Target, an HTH MerR-type domain-containing protein from Actinomycetes: MTTLRSSLPMTDPAHDNRPAPHQPVYAISVAAELSGAPVQSIRLWERRGLLNPRRSPGGTRRYSADDLDRIARITNLVAAGVNIAGIGRILDLEDENTVLRGARQQIVGQHKSSRP

Starting nanobody (VHH): EVQVVESGGGLVQPGGSLRLSCAASGFSSGSTILLIGWYRQAPGNQHERVAIIADDGSANYPDSVKGRFTISRDNAKNTGYLQMNSLKSEDTAVYYCATVIKFSNGDQTLYWGQGTQVTVSS

Predicted structure:
């Protein structure tokens, strides 16, 4: 059984069909199976600061739509051969900069603004 | 027994459209479908998330399909739909439906369909 990971959106009354980014619903077994990543890898990524899932009142980890998306992004970067430190930096850049205005139109390979 | 069945795959020309359906059955009315999702795999590639939709209707897409694919669900029919527009040859893959069901005892289980082939070829 093969699984890929993604984030789940949250419904916002002002934004029809927008992601539900922070509602923690999914169990770790679901997150692992959807991503194709072993539970131990997901726990490693949490320990390394790449994931910060919320806990239920009973102390059990629960994963939000945003968490599922982030796990999928990490899984893709691992498959591309990026190490953990590089993954963290790429995720941070993607999160802060939802747009690099025309990455193909960056000035000379030394652009001063990289907004992924 | 829980069953997840995909339909709607086929052969289509580039620029064309297809609509996939995913029907889930075989569970009691006390259960909730937390997620319906579509994943795809082409030969030689990793499995890729295509779209997911939560029980509240919130949807998510990777950049590769954003703007071209739309997921929706009909909770009364326990069915999810994937509308695929502006299809490209790189969309050729087997598409699998994923369904996460939360049972009345609180357990969550993921079920996969058998896959439906989508081929985009001129």
């Amino acid at each position: 059984m093969t699984t890929l990971r993604s984030s789940l959106p949250m419904t916002d009354p002002a934004h029809d069909n927008r992601p539900a980014p922070h509602q923690p619903v999914y169990a770790i077994s679901v997150a692992a199976e959807l991503s194709g990543a072993p539970v131990q890898s997901i726990r490693l990524w949490e320990r390394r600061g790449l994931l910060n899932p919320r806990r239920s009142p009973g102390g059990t980890r629960r994963y939000s739509a945003d968490d599922l998306d982030r796990i999928a992004r990490i899984t893709n970067l691992v498959a591309a051969g990026v190490n953990i430190a590089g993954i963290g930096r790429i995720l941070d850049l993607e999160d802060e900069n939802t747009v690099l205005r025309g990455a193909r139109q960056q000035i000379v390979g030394q652009h001063k603004s990289s907004r992924p | 027994e829980v069953q997840v069945v995909e339909s709607g795959g086929g052969l289509v020309q580039p620029g064309g459209s297809l609509r996939l359906s995913c029907a889930a059955s075989g569970f009691s009315s006390g259960s909730t479908i937390l997620l319906i999702g579509w994943y795809r795999q082409a030969p030689g590639n990793q499995h890729e998330r295509v779209a997911i939709i939560a029980d509240d209707g919130s949807a998510n897409y990777p950049d590769s399909v954003k703007g071209r694919f739309t997921i929706s669900r009909d909770n009364a029919k326990n069915t999810g739909y994937l509308q695929m527009n502006s299809l490209k040859s790189e969309d050729t893959a087997v598409y699998y439906c994923a369904t996460v069901i939360k049972f009345s005892n609180g357990d969550q289980t993921l079920y996969w369909g058998q896959g439906t082939q989508v081929t985009v070829s001129s």

The site combines a target loop (P24 to A27), a helical stretch carrying V30, E33 and L34, and a second helical surface that includes A65, D66, D69 and A72. Every structure and binding outcome here is computed, not measured. Numbering runs sequentially along each chain, with no antibody scheme.

In the starting model, binder L34 and L35 in CDR1 lie against target Y26, and binder L34 adds a backbone hydrogen bond to it. In CDR3, Q108 hydrogen-bonds to the backbone of target V25 and A27, V100 rests on target V30, and L110 covers target E33 and L34. From the framework, Y39 and W112 meet target L34, W112 hydrogen-bonds to target E33, and R49 forms a salt bridge with target D69. Each mutant carries replacements in the binder and is compared with the baseline, the best design so far.

L34Y+I52R+Q108M+L110W is expected to be a much weaker binder than the start, and it has no reliable pose. Methionine cannot reproduce the hydrogen bonds of the Q108 amide, and two interface leucines become bulky aromatics. Either could hurt, but the four replacements cannot be separated.

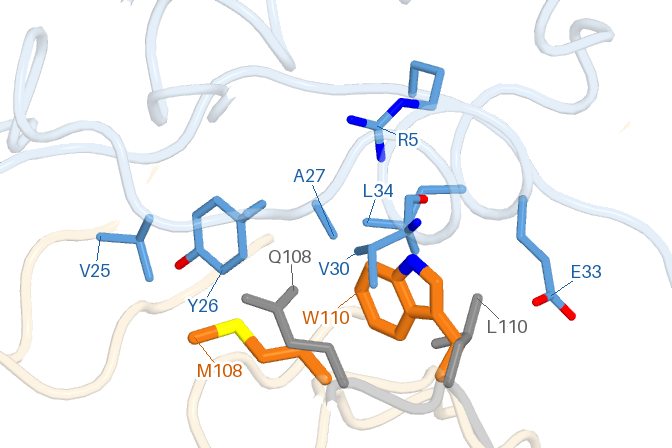
Q108M and L110W laid onto the baseline pose near target V25, Y26, E33 and L34, with old side chains gray, new ones orange and target residues blue. Throughout, dashed lines are the polar contacts of just the one model drawn; the discussion ignores those that don't recur across predictions.

With L35Y alone, the modelled interaction gets much weaker. The leucine sits against target Y26, whereas the tyrosine mutant cannot be placed with confidence. A larger, rigid ring probably does not fit that space.

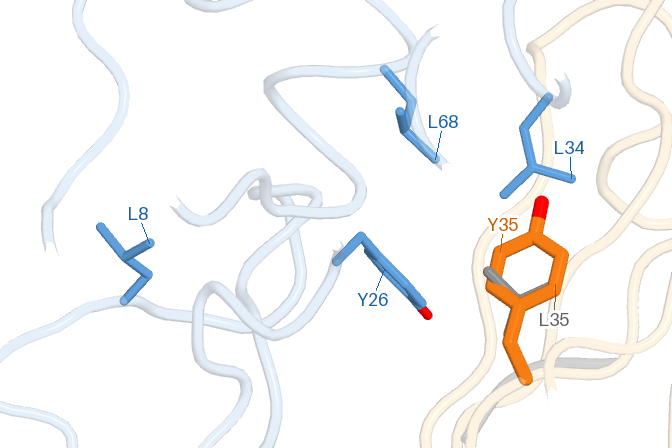
L35Y among target L8, Y26, L34 and L68.

I52E+A54R+D56E+V100T also makes the modelled interaction far weaker, leaving the pose uncertain. The three CDR2 positions have little or no contact in the baseline. Threonine keeps valine's shape but would put a hydroxyl against hydrophobic target V30, a plausible cost, though the new CDR2 charges could matter as much.

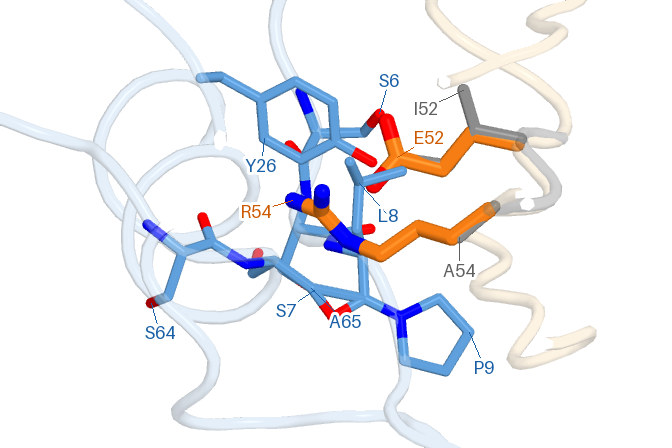
I52E and A54R overlaid on the baseline pose, with target L8, P9, Y26 and A65.

A59M leaves the modelled interaction about the same. Alanine only grazes target P19, and methionine finds no lasting partner as the pose shifts. The position seems to tolerate bulk without profiting from it, and alanine stays.

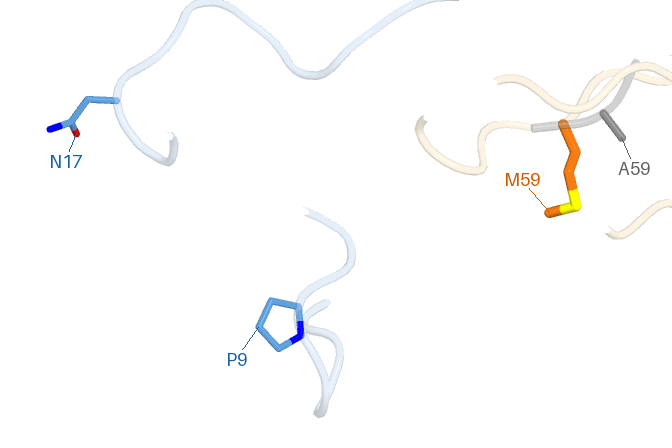
A59M with target P9 and N17.

The mutant I52R+S58L+Q108Y+L110Y is expected to be a far weaker binder. No dependable pose emerges. It gives up the glutamine that holds the target loop's backbone and puts a ring where leucine covers target E33 and L34, but the CDR2 replacements may share the blame.

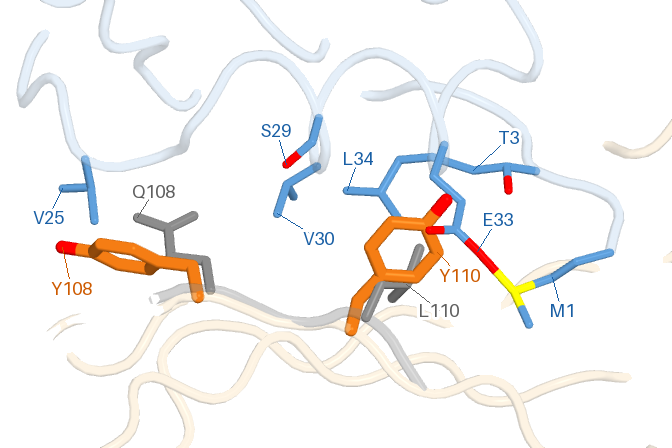
Q108Y and L110Y superimposed on the baseline pose beside target V25, V30, E33 and L34.

Under L35P the modelled interaction gets much weaker, with no clear docking position. Proline removes the leucine that touches target Y26, lacks a backbone NH and may distort the local strand. Together with L35Y, this suggests that the position needs something close to leucine's size and shape.

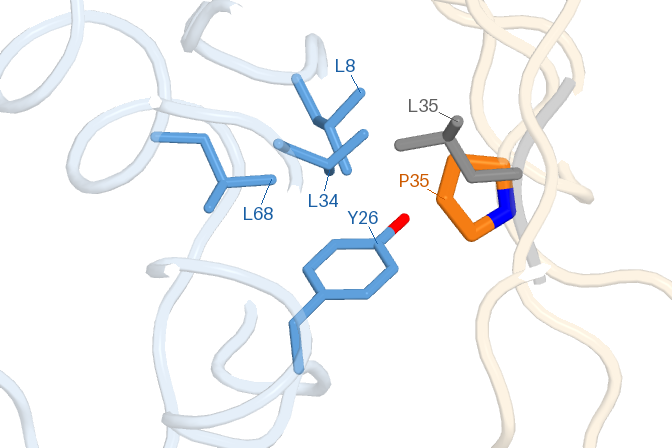
L35P on the baseline pose, with target L8, Y26, L34 and L68.

L34R is expected to give a much weaker binder. Arginine could in principle keep the backbone hydrogen bond to target Y26, yet the complex is no longer predicted reliably. That points to the side chain, where a long, charged group is probably a poor substitute for compact hydrophobic contact.

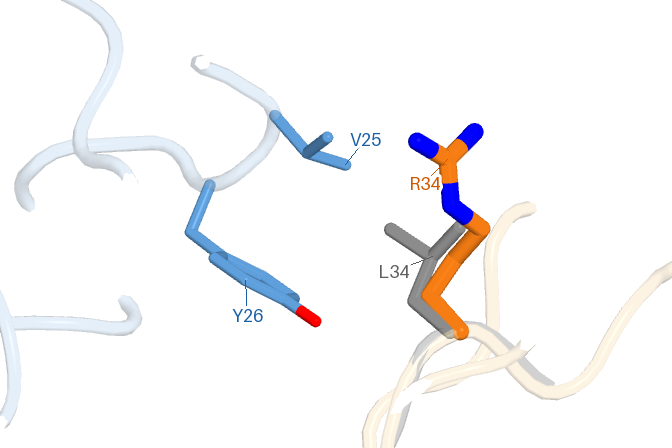
Binder L34R overlaid on the baseline pose next to target V25 and Y26.

With L34S, the modelled interaction again gets far weaker and the pose is unresolved. Serine is small and polar, so it would cover little of target Y26. The likely common thread with arginine is the loss of a branched, nonpolar side chain.

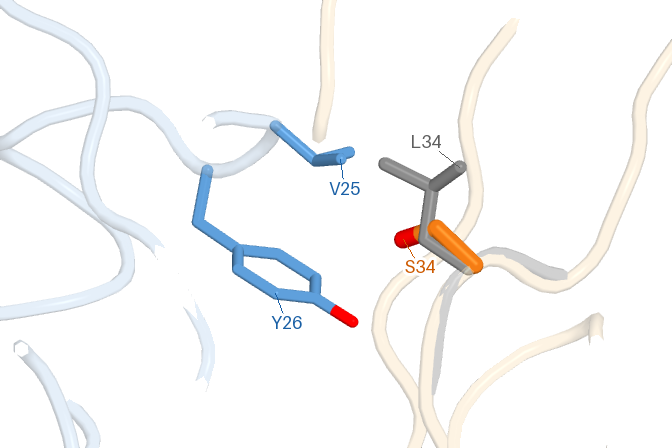
Binder L34S on the baseline pose, beside target V25 and Y26.

S58I makes the modelled interaction much weaker. Serine merely brushes target A20 and the mutant has no trustworthy pose, so the contacts do not explain a loss this large.

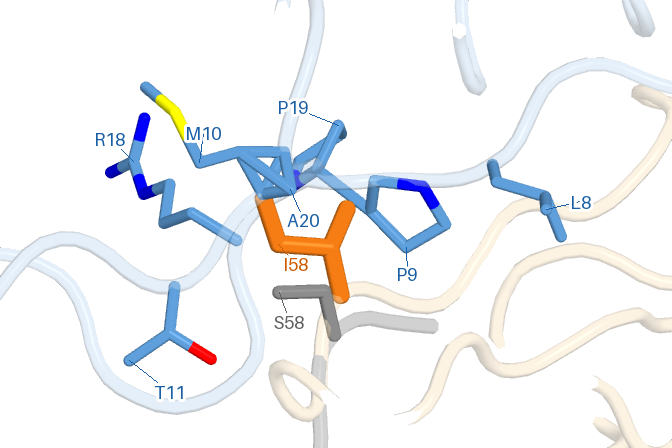
S58I laid onto the baseline pose near target L8, P9, P19 and A20.

I52T+S58V+A59M+L110R is expected to be a weaker binder, and its placement is uncertain. Arginine would bring a charge next to hydrophobic target L34, even if target E33 offers it a partner. A59M is neutral alone, which casts suspicion on the other three without singling one out.

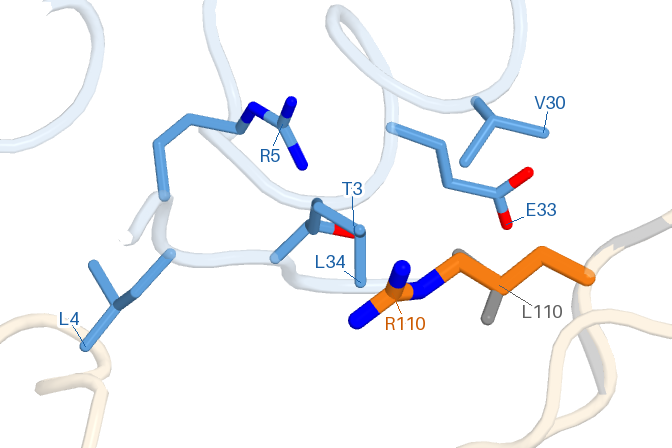
L110R superimposed on the baseline pose, with target R5, V30, E33 and L34.

For S58F, the modelled interaction gets far weaker. Again there is no convincing pose, and serine's marginal contact with target A20 says little. Every larger hydrophobic residue tried here belongs to a losing mutant, so the CDR2 turn may prefer a small polar one.

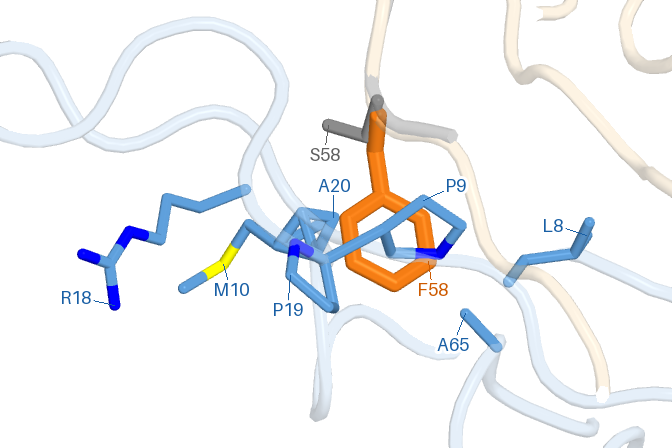
S58F on the baseline pose among target P9, M10, P19, A20 and A65.

K102Q is expected to be a stronger binder and becomes the baseline. The CDR3 lysine has no steady contact, while glutamine lightly touches target V25 and the pose shifts. So faint a contact hardly accounts for the gain; removing the charge may instead help CDR3 settle against the target.

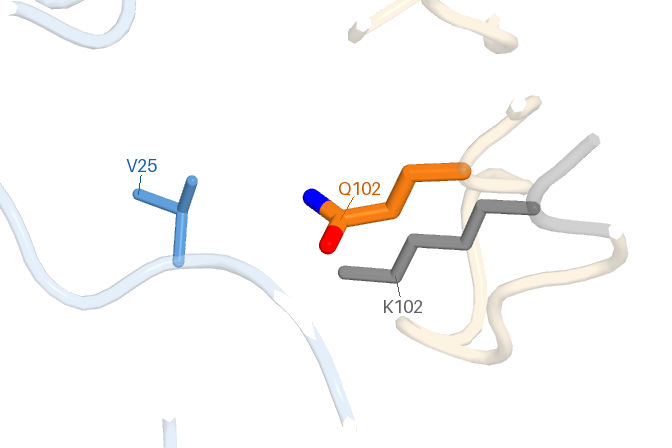
K102Q beside target V25.

Adding Q108E to this baseline makes the modelled interaction much weaker, with no reliable pose. Glutamate is nearly the same size as glutamine, but it is charged and cannot donate a hydrogen bond. The target backbone at V25 and A27 therefore seems to need the neutral amide.

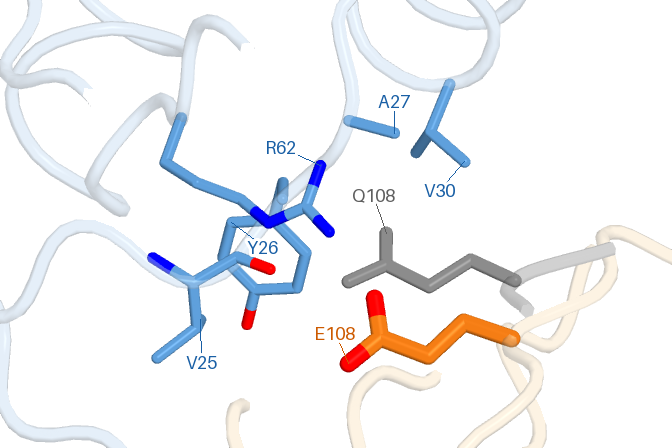
Q108E overlaid on the baseline pose with target V25, Y26, A27, V30 and R62.

With N60R the modelled interaction gets stronger, and the replacement is carried forward alongside K102Q. Asparagine at this CDR2 position has no consistent partner. Arginine reaches the second helical surface, lies along target A65, D66 and D69, and forms salt bridges with both aspartates. Its length and positive charge suit this acidic patch, which probably explains the gain.

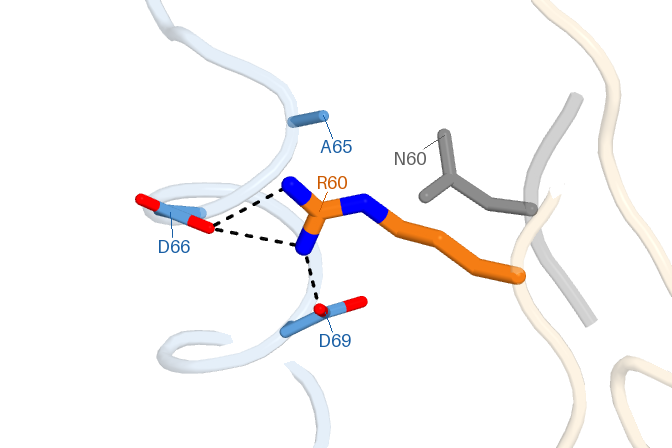
N60R with target A65, D66 and D69.

G30K+L34I+G106P+L110V is expected to be a stronger binder still, and all four replacements join the baseline. Binder I34 keeps the contact with target Y26 and makes the backbone hydrogen bond that is present at the start but absent from the preceding baseline. V110 touches target V30 as well as E33 and L34. Binder positions 30 and 106 have no steady contact before or after.

Elsewhere, binder R49 now meets target A72 and V100 meets target L34, while R60 loses its packing against target D66 but keeps that salt bridge. The beta-branched side chains may seat the hydrophobic surfaces better, although no single replacement can take the credit.

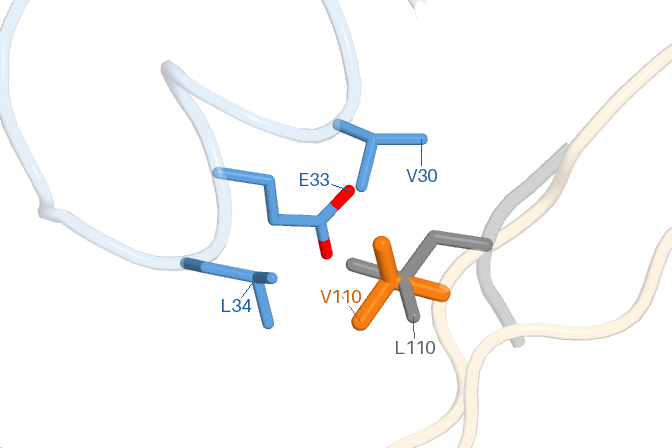
L110V against target V30, E33 and L34.

With I52V+R60N+A98V+V100P, the modelled interaction gets far weaker, so the baseline stands. The mutant cannot be docked confidently. Reverting R60 removes the side chain that pairs with target D66, and proline may distort CDR3 where V100 covers target V30 and L34. Binder I52 and A98 make only glancing contacts beforehand, and their share is unknown.

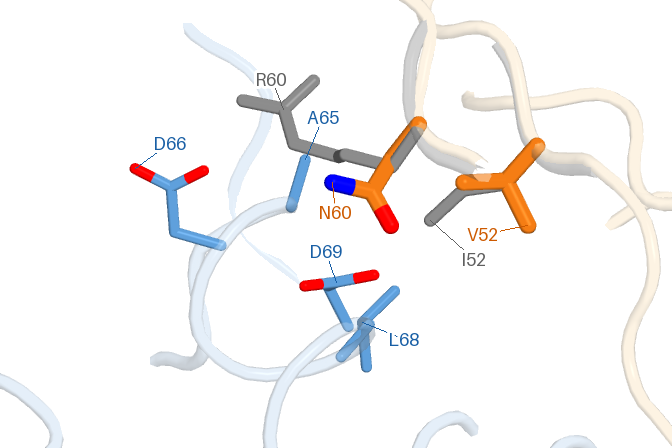
R60N and I52V laid onto the baseline pose near target A65, D66, L68 and D69.

The best design is G30K+L34I+N60R+K102Q+G106P+L110V. It has a confidently predicted interface and is expected to be a much stronger binder than the start.

Its sequence: EVQVVESGGGLVQPGGSLRLSCAASGFSSKSTIILIGWYRQAPGNQHERVAIIADDGSARYPDSVKGRFTISRDNAKNTGYLQMNSLKSEDTAVYYCATVIQFSNPDQTVYWGQGTQVTVSS

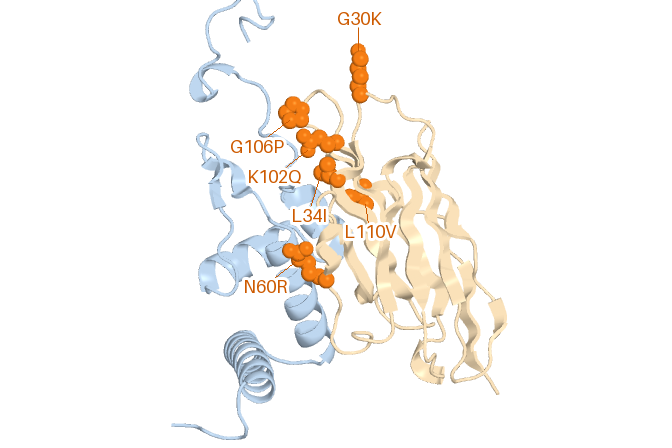
The whole final complex, with the target pale blue, the binder pale orange and side chains that differ from the start as orange spheres.

For this target, the predictions favor aliphatic side chains against target Y26, with isoleucine or leucine at binder position 34 and leucine at 35, plus glutamine at 108 to hydrogen-bond to the neighboring backbone. Over target V30, E33 and L34, they favor compact hydrophobic residues such as V100 and V110. Framework Y39 and W112 support that patch, as does H47, which hydrogen-bonds to the backbone of target L34 in the final model. The acidic helix is best matched by arginines at binder 49 and 60, paired with target D69 and D66 respectively.

At the binder's periphery, the models prefer serine at 58 and glutamine over lysine at 102. They argue against arginine or serine at 34, tyrosine or proline at 35, bulky hydrophobic residues at 58 and glutamate at 108. Aromatics or arginine at 110 and threonine or proline at 100 also look risky, although that evidence comes only from combined replacements.